Designing a minibinder against a Knr4/Smi1-like domain

This site posed a problem in mixed chemistry: acidic side chains such as the target's Glu59, Asp102, Glu123 and Glu148 lay among aromatic ones such as Trp103, Phe106 and Tyr152. A binder had to accommodate the charges while covering the rings. The target was a Knr4/Smi1-like domain-containing protein, possibly just one domain of it.

Target sequence: MIKYKLINSSQAIYEDNITEIEKLLNIKFPKDLQELYLAFNGGKIEGDKNVYISNSCAEYSIKTFMPIKYKRFTEDQLLEENTIYFINKKLVSNNYLIFSMDWGGFPFCYDLQNGSIYFANLEIEESDKRMELVANSLEEFINGMKTEEEAYN

The starting minibinder had 85 residues and faced the site with its third and fourth helices.

Starting sequence: SLREVVEEVIAKFEELVSKMDLSEEDKEVVRELIEHVRSAKTDSSKNHRLYWGPRRARELAKEYGVTGVNPIVKAWKKAMRKAGL

Predicted complex (target, then binder):
């Protein structure tokens, strides 16, 4: 079970909004990600938990979980907008759903085939070589988040 | 500008690390971390590399055989906070 809440979420969404996104993206929205977004429409993890250290000891800094449908502010980006952008530009393959990003706009991607969480390092020119496995599930990703103090002390 | 923010973070980082007792390998990690961030060509990469500083420092530490990189990582994050990030 996911043990943390998101804060600074956008306006709440409902199952019919998920259905709209499924049609827009031509995908089946994953159940675990849907449960997160129905509870909290984007935001950041409570308690300033924004660092993830993978099993390979790679460290990731997370800026935001992107909301669906409702922007929190004018320059905000939506999950569906970013997924469409990255797929159409062939920056990642079409089996990924973009739900989060770092401060440079480098995306955290949900692998629709197996539920693993990947990071796309956009400084790598070849799209098939830029994907880094971060976590084996959304639950592992969220529950493993640390504060900077926890990560560096 | 973001270029100015990068240089401010680097300046504050250099001030913090100047007070530390660094090995020659530690100094190489510091130098290469600064170069990595300073050499970013786009605003997207600048932001990415600023916030990815701790990861880059750990990668460099492995490369140079540094076992105690945590003080360098802490200095980098402190420099970012001092620069308003």
């Amino acid at each position: 079970m996911i043990k943390y809440k998101l804060i600074n979420s956008s306006q709440a969404i409902y199952e019919d909004n998920i259905t709209e996104i499924e049609k827009l993206l031509n995908i089946k929205f994953p159940k675990d990600l849907q449960e997160l977004y129905l509870a909290f429409n984007g935001g950041k993890i409570e308690g300033d938990k924004n660092v993830y250290i993978s099993n390979s000891c790679a460290e990731y800094s997370i800026k935001t979980f992107m909301p669906i449908k409702y922007k929190r502010f004018t320059e905000d980006q939506l999950l569906e907008e970013n997924t469409i952008y990255f797929i159409n530009k062939k920056l990642v393959s079409n089996n990924y759903l973009i739900f989060s990003m770092d401060w440079g706009g480098f995306p955290f991607c949900y692998d629709l085939q197996n539920g693993s969480i990947y990071f796309a390092n956009l400084e790598i020119e070849e799209s098939d070589k830029r994907m880094e496995l971060v976590a084996n599930s959304l639950e592992e990703f969220i529950n493993g988040m640390k504060t900077e103090e926890e990560a560096y002390n | 500008s973001l270029r100015e923010v990068v240089e401010e973070v680097i300046a504050k980082f250099e001030e913090l690390v100047s007070k530390m007792d660094l090995s020659e390998e530690d100094k190489e990690v510091v130098r290469e971390l600064i170069e990595h961030v300073r050499s970013a060509k786009t605003d997207s990469s600048k932001n990415h590399r600023l916030y990815w500083g701790p990861r880059r420092a750990r990668e460099l530490a492995k490369e140079y055989g540094v076992t105690g990189v945590n003080p360098i990582v802490k200095a980098w994050k402190k420099a970012m906070r001092k620069a308003g990030l």

Every structure and every verdict on binding here came from computation, with no measurement behind it. Each variant was built on the best design so far, the incumbent, and compared with it.

1. The first variant carried Pro54Ala, in the binder's third helix, where the proline only grazed the target's Glu59 and Tyr152. The mutation was expected to reduce affinity and was dropped. No reliable binding arrangement emerged. Such faint contacts hardly explained the loss, though proline's rigid ring may have helped shape the helix.

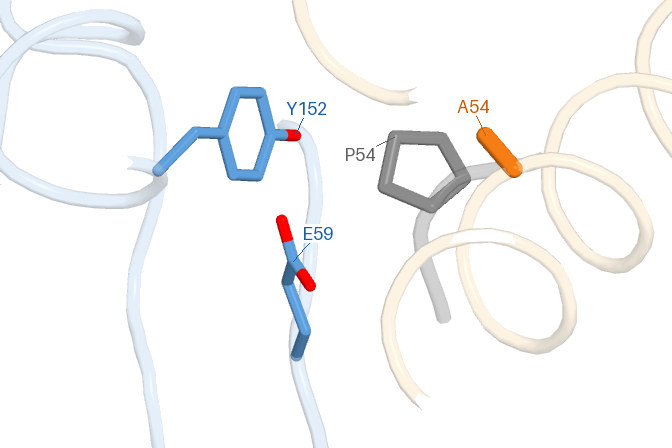
Pro54Ala is laid onto the earlier pose beside the target's Glu59 and Tyr152, with the old side chain gray, the new one orange and target residues blue. Throughout, dashed lines are the polar contacts of just the one model drawn; the text counts only contacts that most of the models share.

2. Tyr51Leu/Lys77Asn altered both helices. The binder's Tyr51 had rested against the target's Trp103, while Lys77 had lain along the target's Glu148 and Tyr152, forming a salt bridge with the glutamate. The pair was expected to reduce affinity, so the starting design stayed. The variant could not be placed with confidence. Losing either an aromatic contact or a charge pair might have been responsible.

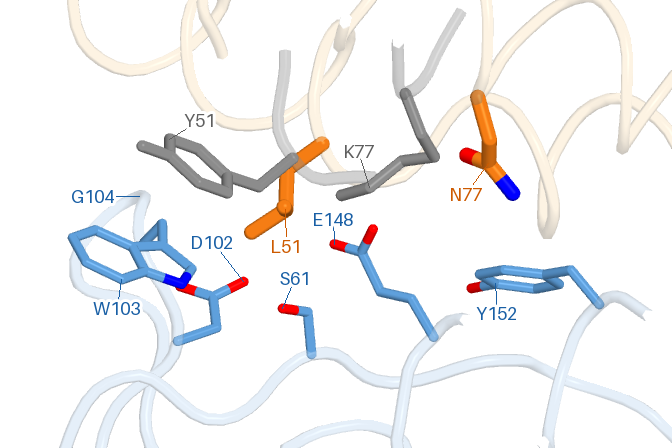
Tyr51Leu/Lys77Asn is shown with target residues including Trp103, Glu148 and Tyr152.

3. Trp52Asn replaced a bulky third-helix ring that had leaned on the target's Phe119. A large enhancement of affinity was expected, and this variant became the incumbent. Asn52 formed a hydrogen bond with the target's Asp102. A small amide probably suited this partly polar spot, with Asp102 and Ser61 of the target nearby, better than a large indole did.

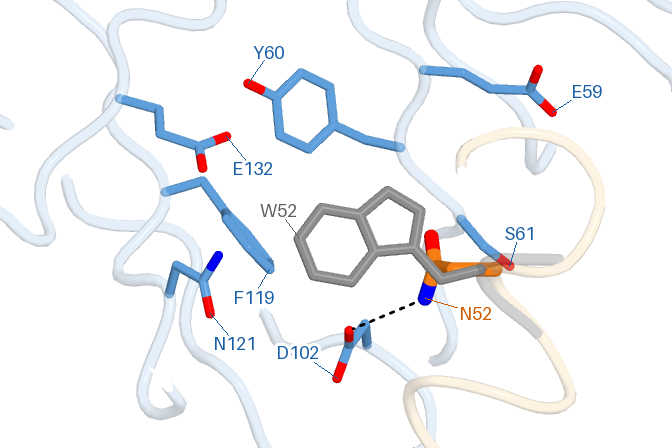
Trp52Asn is shown with target residues including Ser61, Asp102 and Phe119.

4. In the fourth helix, Asn70Leu removed an amide that had hydrogen-bonded to the backbone of the target's Tyr152. This was expected to enhance affinity, and it was carried forward alongside Asn52. Leu70 settled against Tyr152, and the binder's Arg58 gained a hydrogen bond to the backbone of the target's Ala151. Covering the tyrosine with hydrocarbon was apparently worth more than a hydrogen bond that water could also supply.

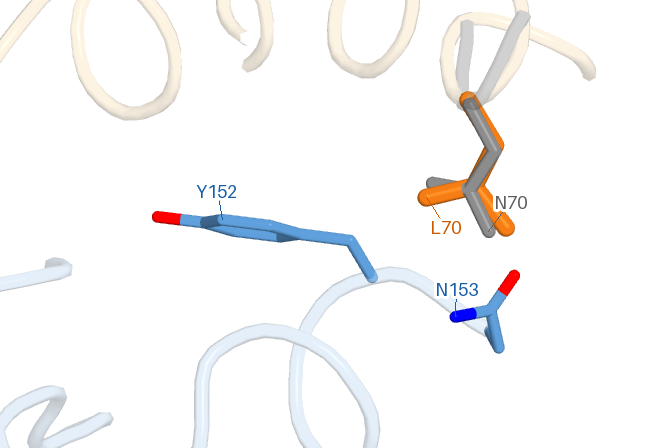
Asn70Leu is shown beside the target's Tyr152 and Asn153.

5. Arg55Met changed a third-helix residue that had lain against the target's Glu59 and formed a salt bridge with its Glu132. Affinity was expected to fall sharply, and the incumbent stood. Met55 touched the target's Glu59, Tyr60 and Ser61, but the binder shifted, losing the hydrogen bonds from its Ser44 to the target's Gly104 backbone and from its Asn52 to the target's Asp102. Methionine offered a long chain without a charge, probably a poor trade in such acidic surroundings.

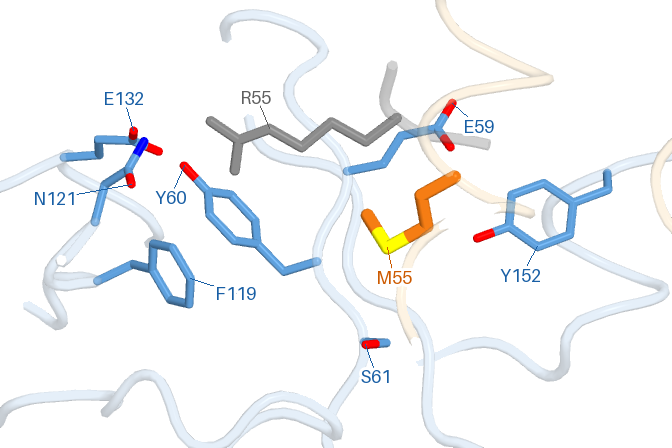
Arg55Met is shown with target residues including Glu59, Tyr60, Ser61 and Glu132.

6. Tyr51Lys put a flexible, charged chain in place of the ring resting on the target's Trp103. It was expected to reduce affinity greatly and was discarded. Lys51 still reached Trp103, but the binder's Ser44 lost its bond to the target's Gly104, and Asn52 switched from the target's Asp102 to Ser61. In this design, the ring may have helped hold the neighboring contacts in place.

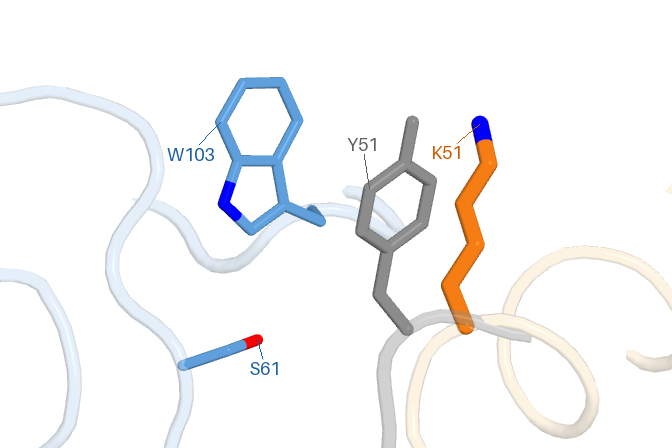
Tyr51Lys is shown beside the target's Ser61 and Trp103.

7. Arg49Tyr/Pro54Ala made two changes in the third helix. Arg49 had formed a salt bridge with the target's Glu123, and the incumbent's Pro54 sat against the target's Tyr152. A steep reduction in affinity was expected, and neither mutation was kept. The modelling found no dependable placement. Pro54Ala had already been unfavorable alone, and removing the charge pair may have added to the cost.

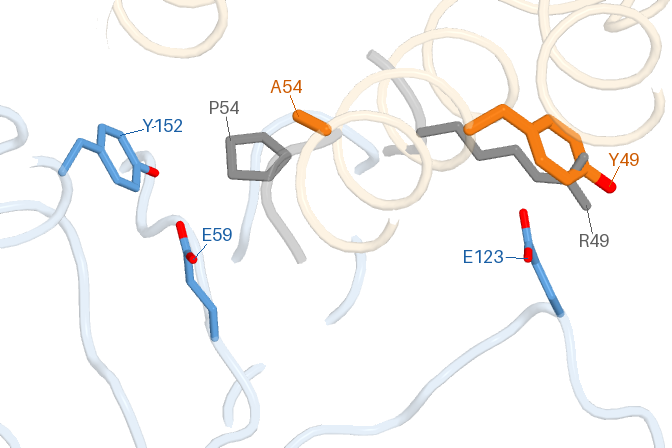
Arg49Tyr/Pro54Ala is laid onto the earlier pose with the target's Glu59, Glu123 and Tyr152.

8. Pro54Lys placed a long, basic side chain where proline had met the target's Tyr152. The incumbent stayed, because this was expected to reduce affinity substantially. Lys54 kept contact with Tyr152 and even made a salt bridge with the target's Glu148. However, the binder's Lys77 came away from Tyr152, and its Ser44 lost the bond to the target's Gly104. As with alanine, the missing proline geometry may have mattered, and a new charge pair did not compensate.

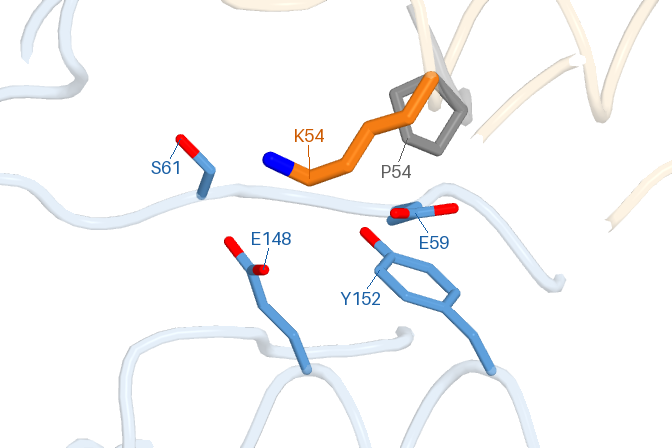
Pro54Lys is shown with target residues including Glu59, Glu148 and Tyr152.

9. Leu70Pro exchanged the fourth-helix leucine lying against the target's Tyr152. Lower affinity was expected, so leucine remained. Pro70 made no lasting contact with the target, and the binder moved, giving up hydrogen bonds to the target's Gly104 and Asp102. Like the original asparagine, proline probably could not cover the tyrosine as leucine did.

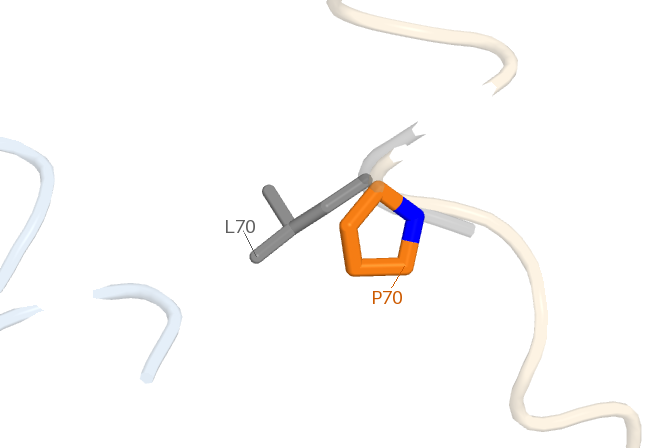
Leu70Pro is shown with the old binder laid onto the new pose and no target residue close enough to be drawn.

10. Arg55Tyr/Arg58Phe swapped two third-helix arginines for aromatic residues. Arg55 had contacted the target's Glu59 and paired with Glu132, while Arg58 had paired with Glu59 and bonded to the target's Ala151 backbone. Together the mutations were expected to reduce affinity severely, and both were dropped. No trustworthy pose was obtained. Bulky, uncharged rings may have fitted this acidic patch poorly, although the two effects could not be separated.

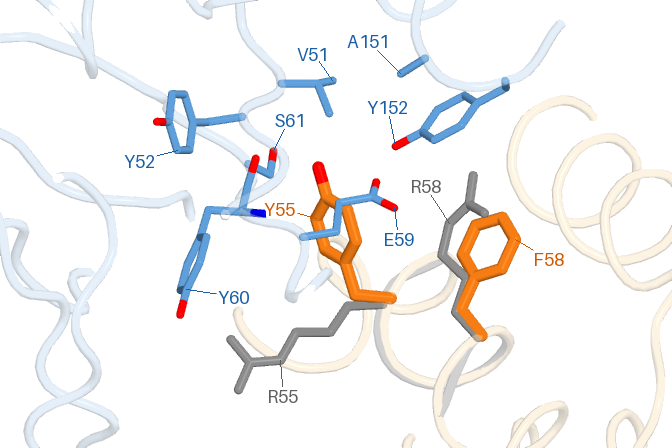
Arg55Tyr/Arg58Phe is laid onto the earlier pose with target residues including Glu59, Tyr60, Ala151 and Tyr152.

11. Lys74Leu removed a fourth-helix hydrogen bond to the target's Asn153. The expectation was reduced affinity, leaving the incumbent in place. Leu74 only brushed the target's Tyr152, while the binder's Asn52 and Arg58 lost their bonds to the target's Asp102 and Ala151, respectively. Leucine seemingly gave up a polar interaction here without finding much surface to cover.

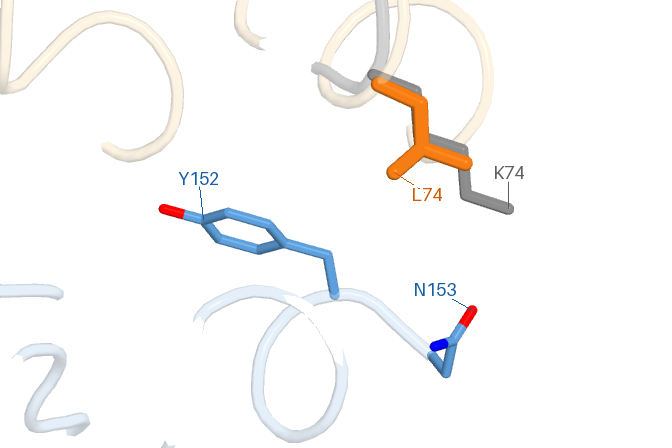
Lys74Leu is shown beside the target's Tyr152 and Asn153.

12. Arg49Phe changed, on its own, the third-helix partner in the salt bridge with the target's Glu123. It was expected to reduce affinity by a wide margin and was set aside. Phe49 lay against the glutamate but could not balance its charge, and a salt bridge gained between the binder's Arg81 and the target's Glu148 did not make up for it. Taken with the earlier tyrosine variant, this suggested that Glu123 called for a positive partner.

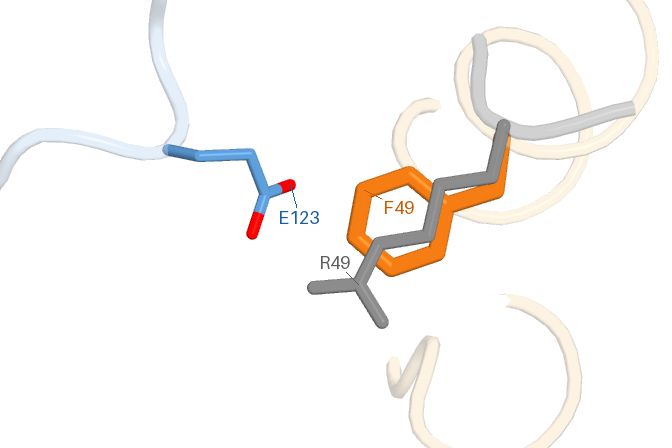
Arg49Phe is shown beside the target's Glu123.

13. Asn47Val/Pro54Lys combined two third-helix mutations. Asn47 had only skimmed the target's Trp103 and Gly104, and Pro54 had rested on its Tyr152. Affinity was expected to drop heavily, so neither was retained. The binder's position on the target was left uncertain. Pro54Lys alone had been very costly, so this said little about valine except that it offered no rescue.

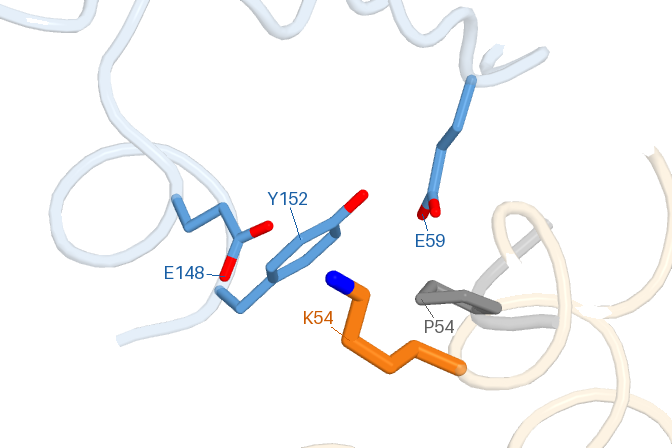
The Pro54Lys mutation of this variant is shown with the target's Glu59, Glu148 and Tyr152.

14. Ser44Ile/Arg58Asp altered widely separated points on the third helix. Ser44 had bonded to the target's Gly104 backbone, and Arg58 had engaged its Glu59 and Ala151. This pair was expected to enhance affinity greatly and became the new incumbent. The binder shifted, with Ile44 against the target's Phe106 and Asn52 bonding to the target's Ser61 instead of Asp102. Asp58 touched the target's Glu59 and Tyr152 and hydrogen-bonded to its Asn153 backbone. An acid beside Glu59 would normally be unfavorable, so the new fit presumably outweighed the repulsion, but neither mutation could claim the credit alone.

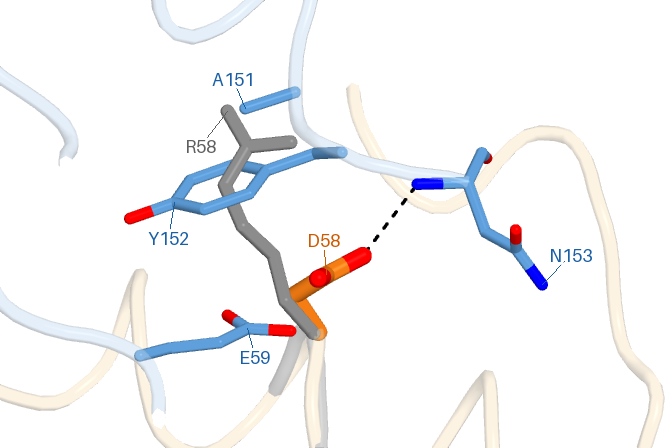
Arg58Asp is shown with the old binder laid onto the new pose, beside the target's Glu59, Ala151, Tyr152 and Asn153.

15. Ile44Ser/Tyr51Lys replaced the binder residues lying against the target's Phe106 and Trp103, respectively. Affinity was expected to remain essentially unchanged, and the incumbent was kept. Ser44 scarcely reached Phe106, Lys51 still met Trp103, and the binder's Asn52 gained contact with Trp103 and a hydrogen bond to its backbone. Those gains may have cushioned the change. Neither Ile44 nor Tyr51 appeared indispensable here, so the earlier cost of Tyr51Lys seemed to depend on context.

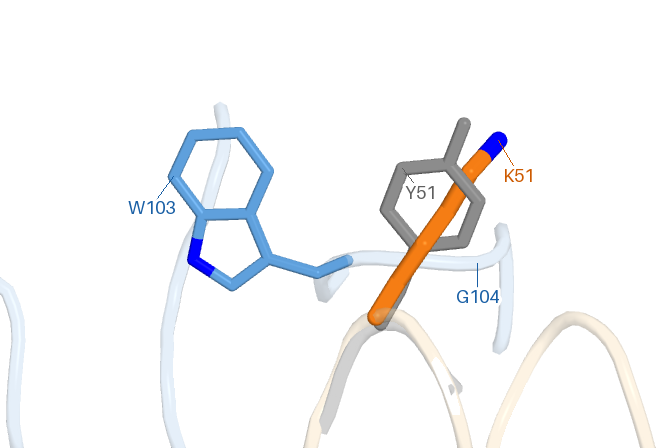
The Tyr51Lys mutation of this variant is shown beside the target's Trp103 and Gly104.

16. Lys77Leu removed the fourth-helix salt bridge with the target's Glu148. A large reduction in affinity was expected, and lysine stayed. Leu77 reached the target's Tyr152, while the binder's Arg55 and Val69 lost contact with the target's Tyr60 and Asn153, respectively. The charge pair was probably worth more than extra hydrophobic contact, consistent with the earlier variant containing Lys77Asn.

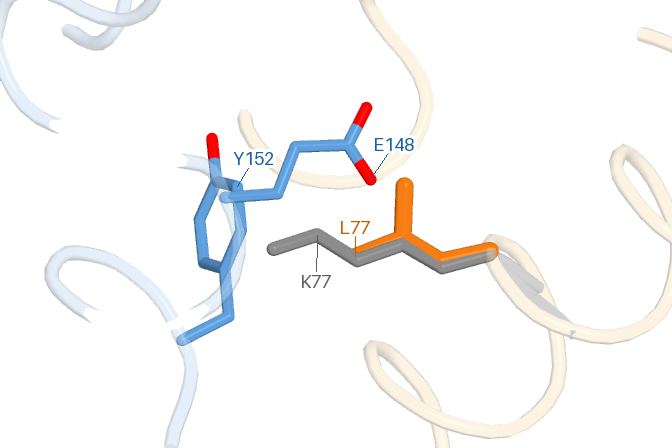
Lys77Leu is shown with the old binder laid onto the new pose, beside the target's Glu148 and Tyr152.

The best design overall was variant 14, carrying Ser44Ile/Trp52Asn/Arg58Asp/Asn70Leu. Its interface was modelled with confidence, and it was expected to have much higher affinity than the starting design.

Final sequence: SLREVVEEVIAKFEELVSKMDLSEEDKEVVRELIEHVRSAKTDISKNHRLYNGPRRADELAKEYGVTGVLPIVKAWKKAMRKAGL

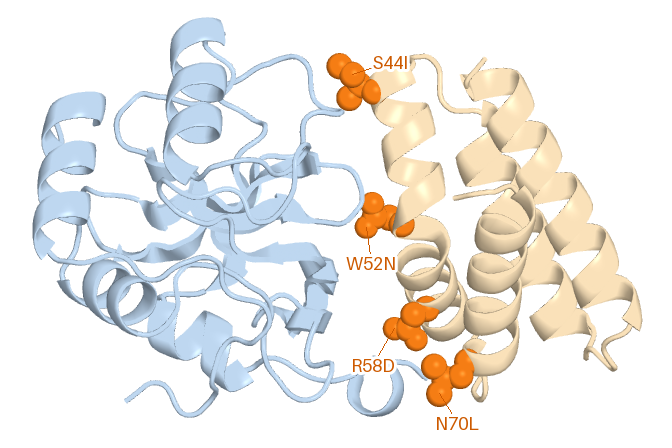
The whole final complex is shown with the target pale blue, the binder pale orange and side chains differing from the start as orange spheres.

For this target, the predictions favored positive side chains at binder positions 49 and 77, facing the target's Glu123 and Glu148, and arginine at 55, near its Glu59. They preferred a small polar residue at 52, proline at 54 and leucine at 70, against the target's Tyr152. Lysine was preferable to leucine at 74, although it made no direct contact in the final model. Ile44 and Asp58 were favored as a pair, while the value of Tyr51 against the target's Trp103 depended on the surrounding design.

The binder's Ser45 and His48, never varied, hydrogen-bonded to the target's Glu123 and Asp102. Its Lys62 paired with the target's Glu59, and the backbone at binder positions 66, 68 and 69 held the target's Asn153.

The predictions argued against replacing Arg49, Arg55 or Lys77 with hydrophobic residues, against tryptophan at 52, and against proline at 70. They favored hydrocarbon where it could cover a ring without sacrificing one of those charges.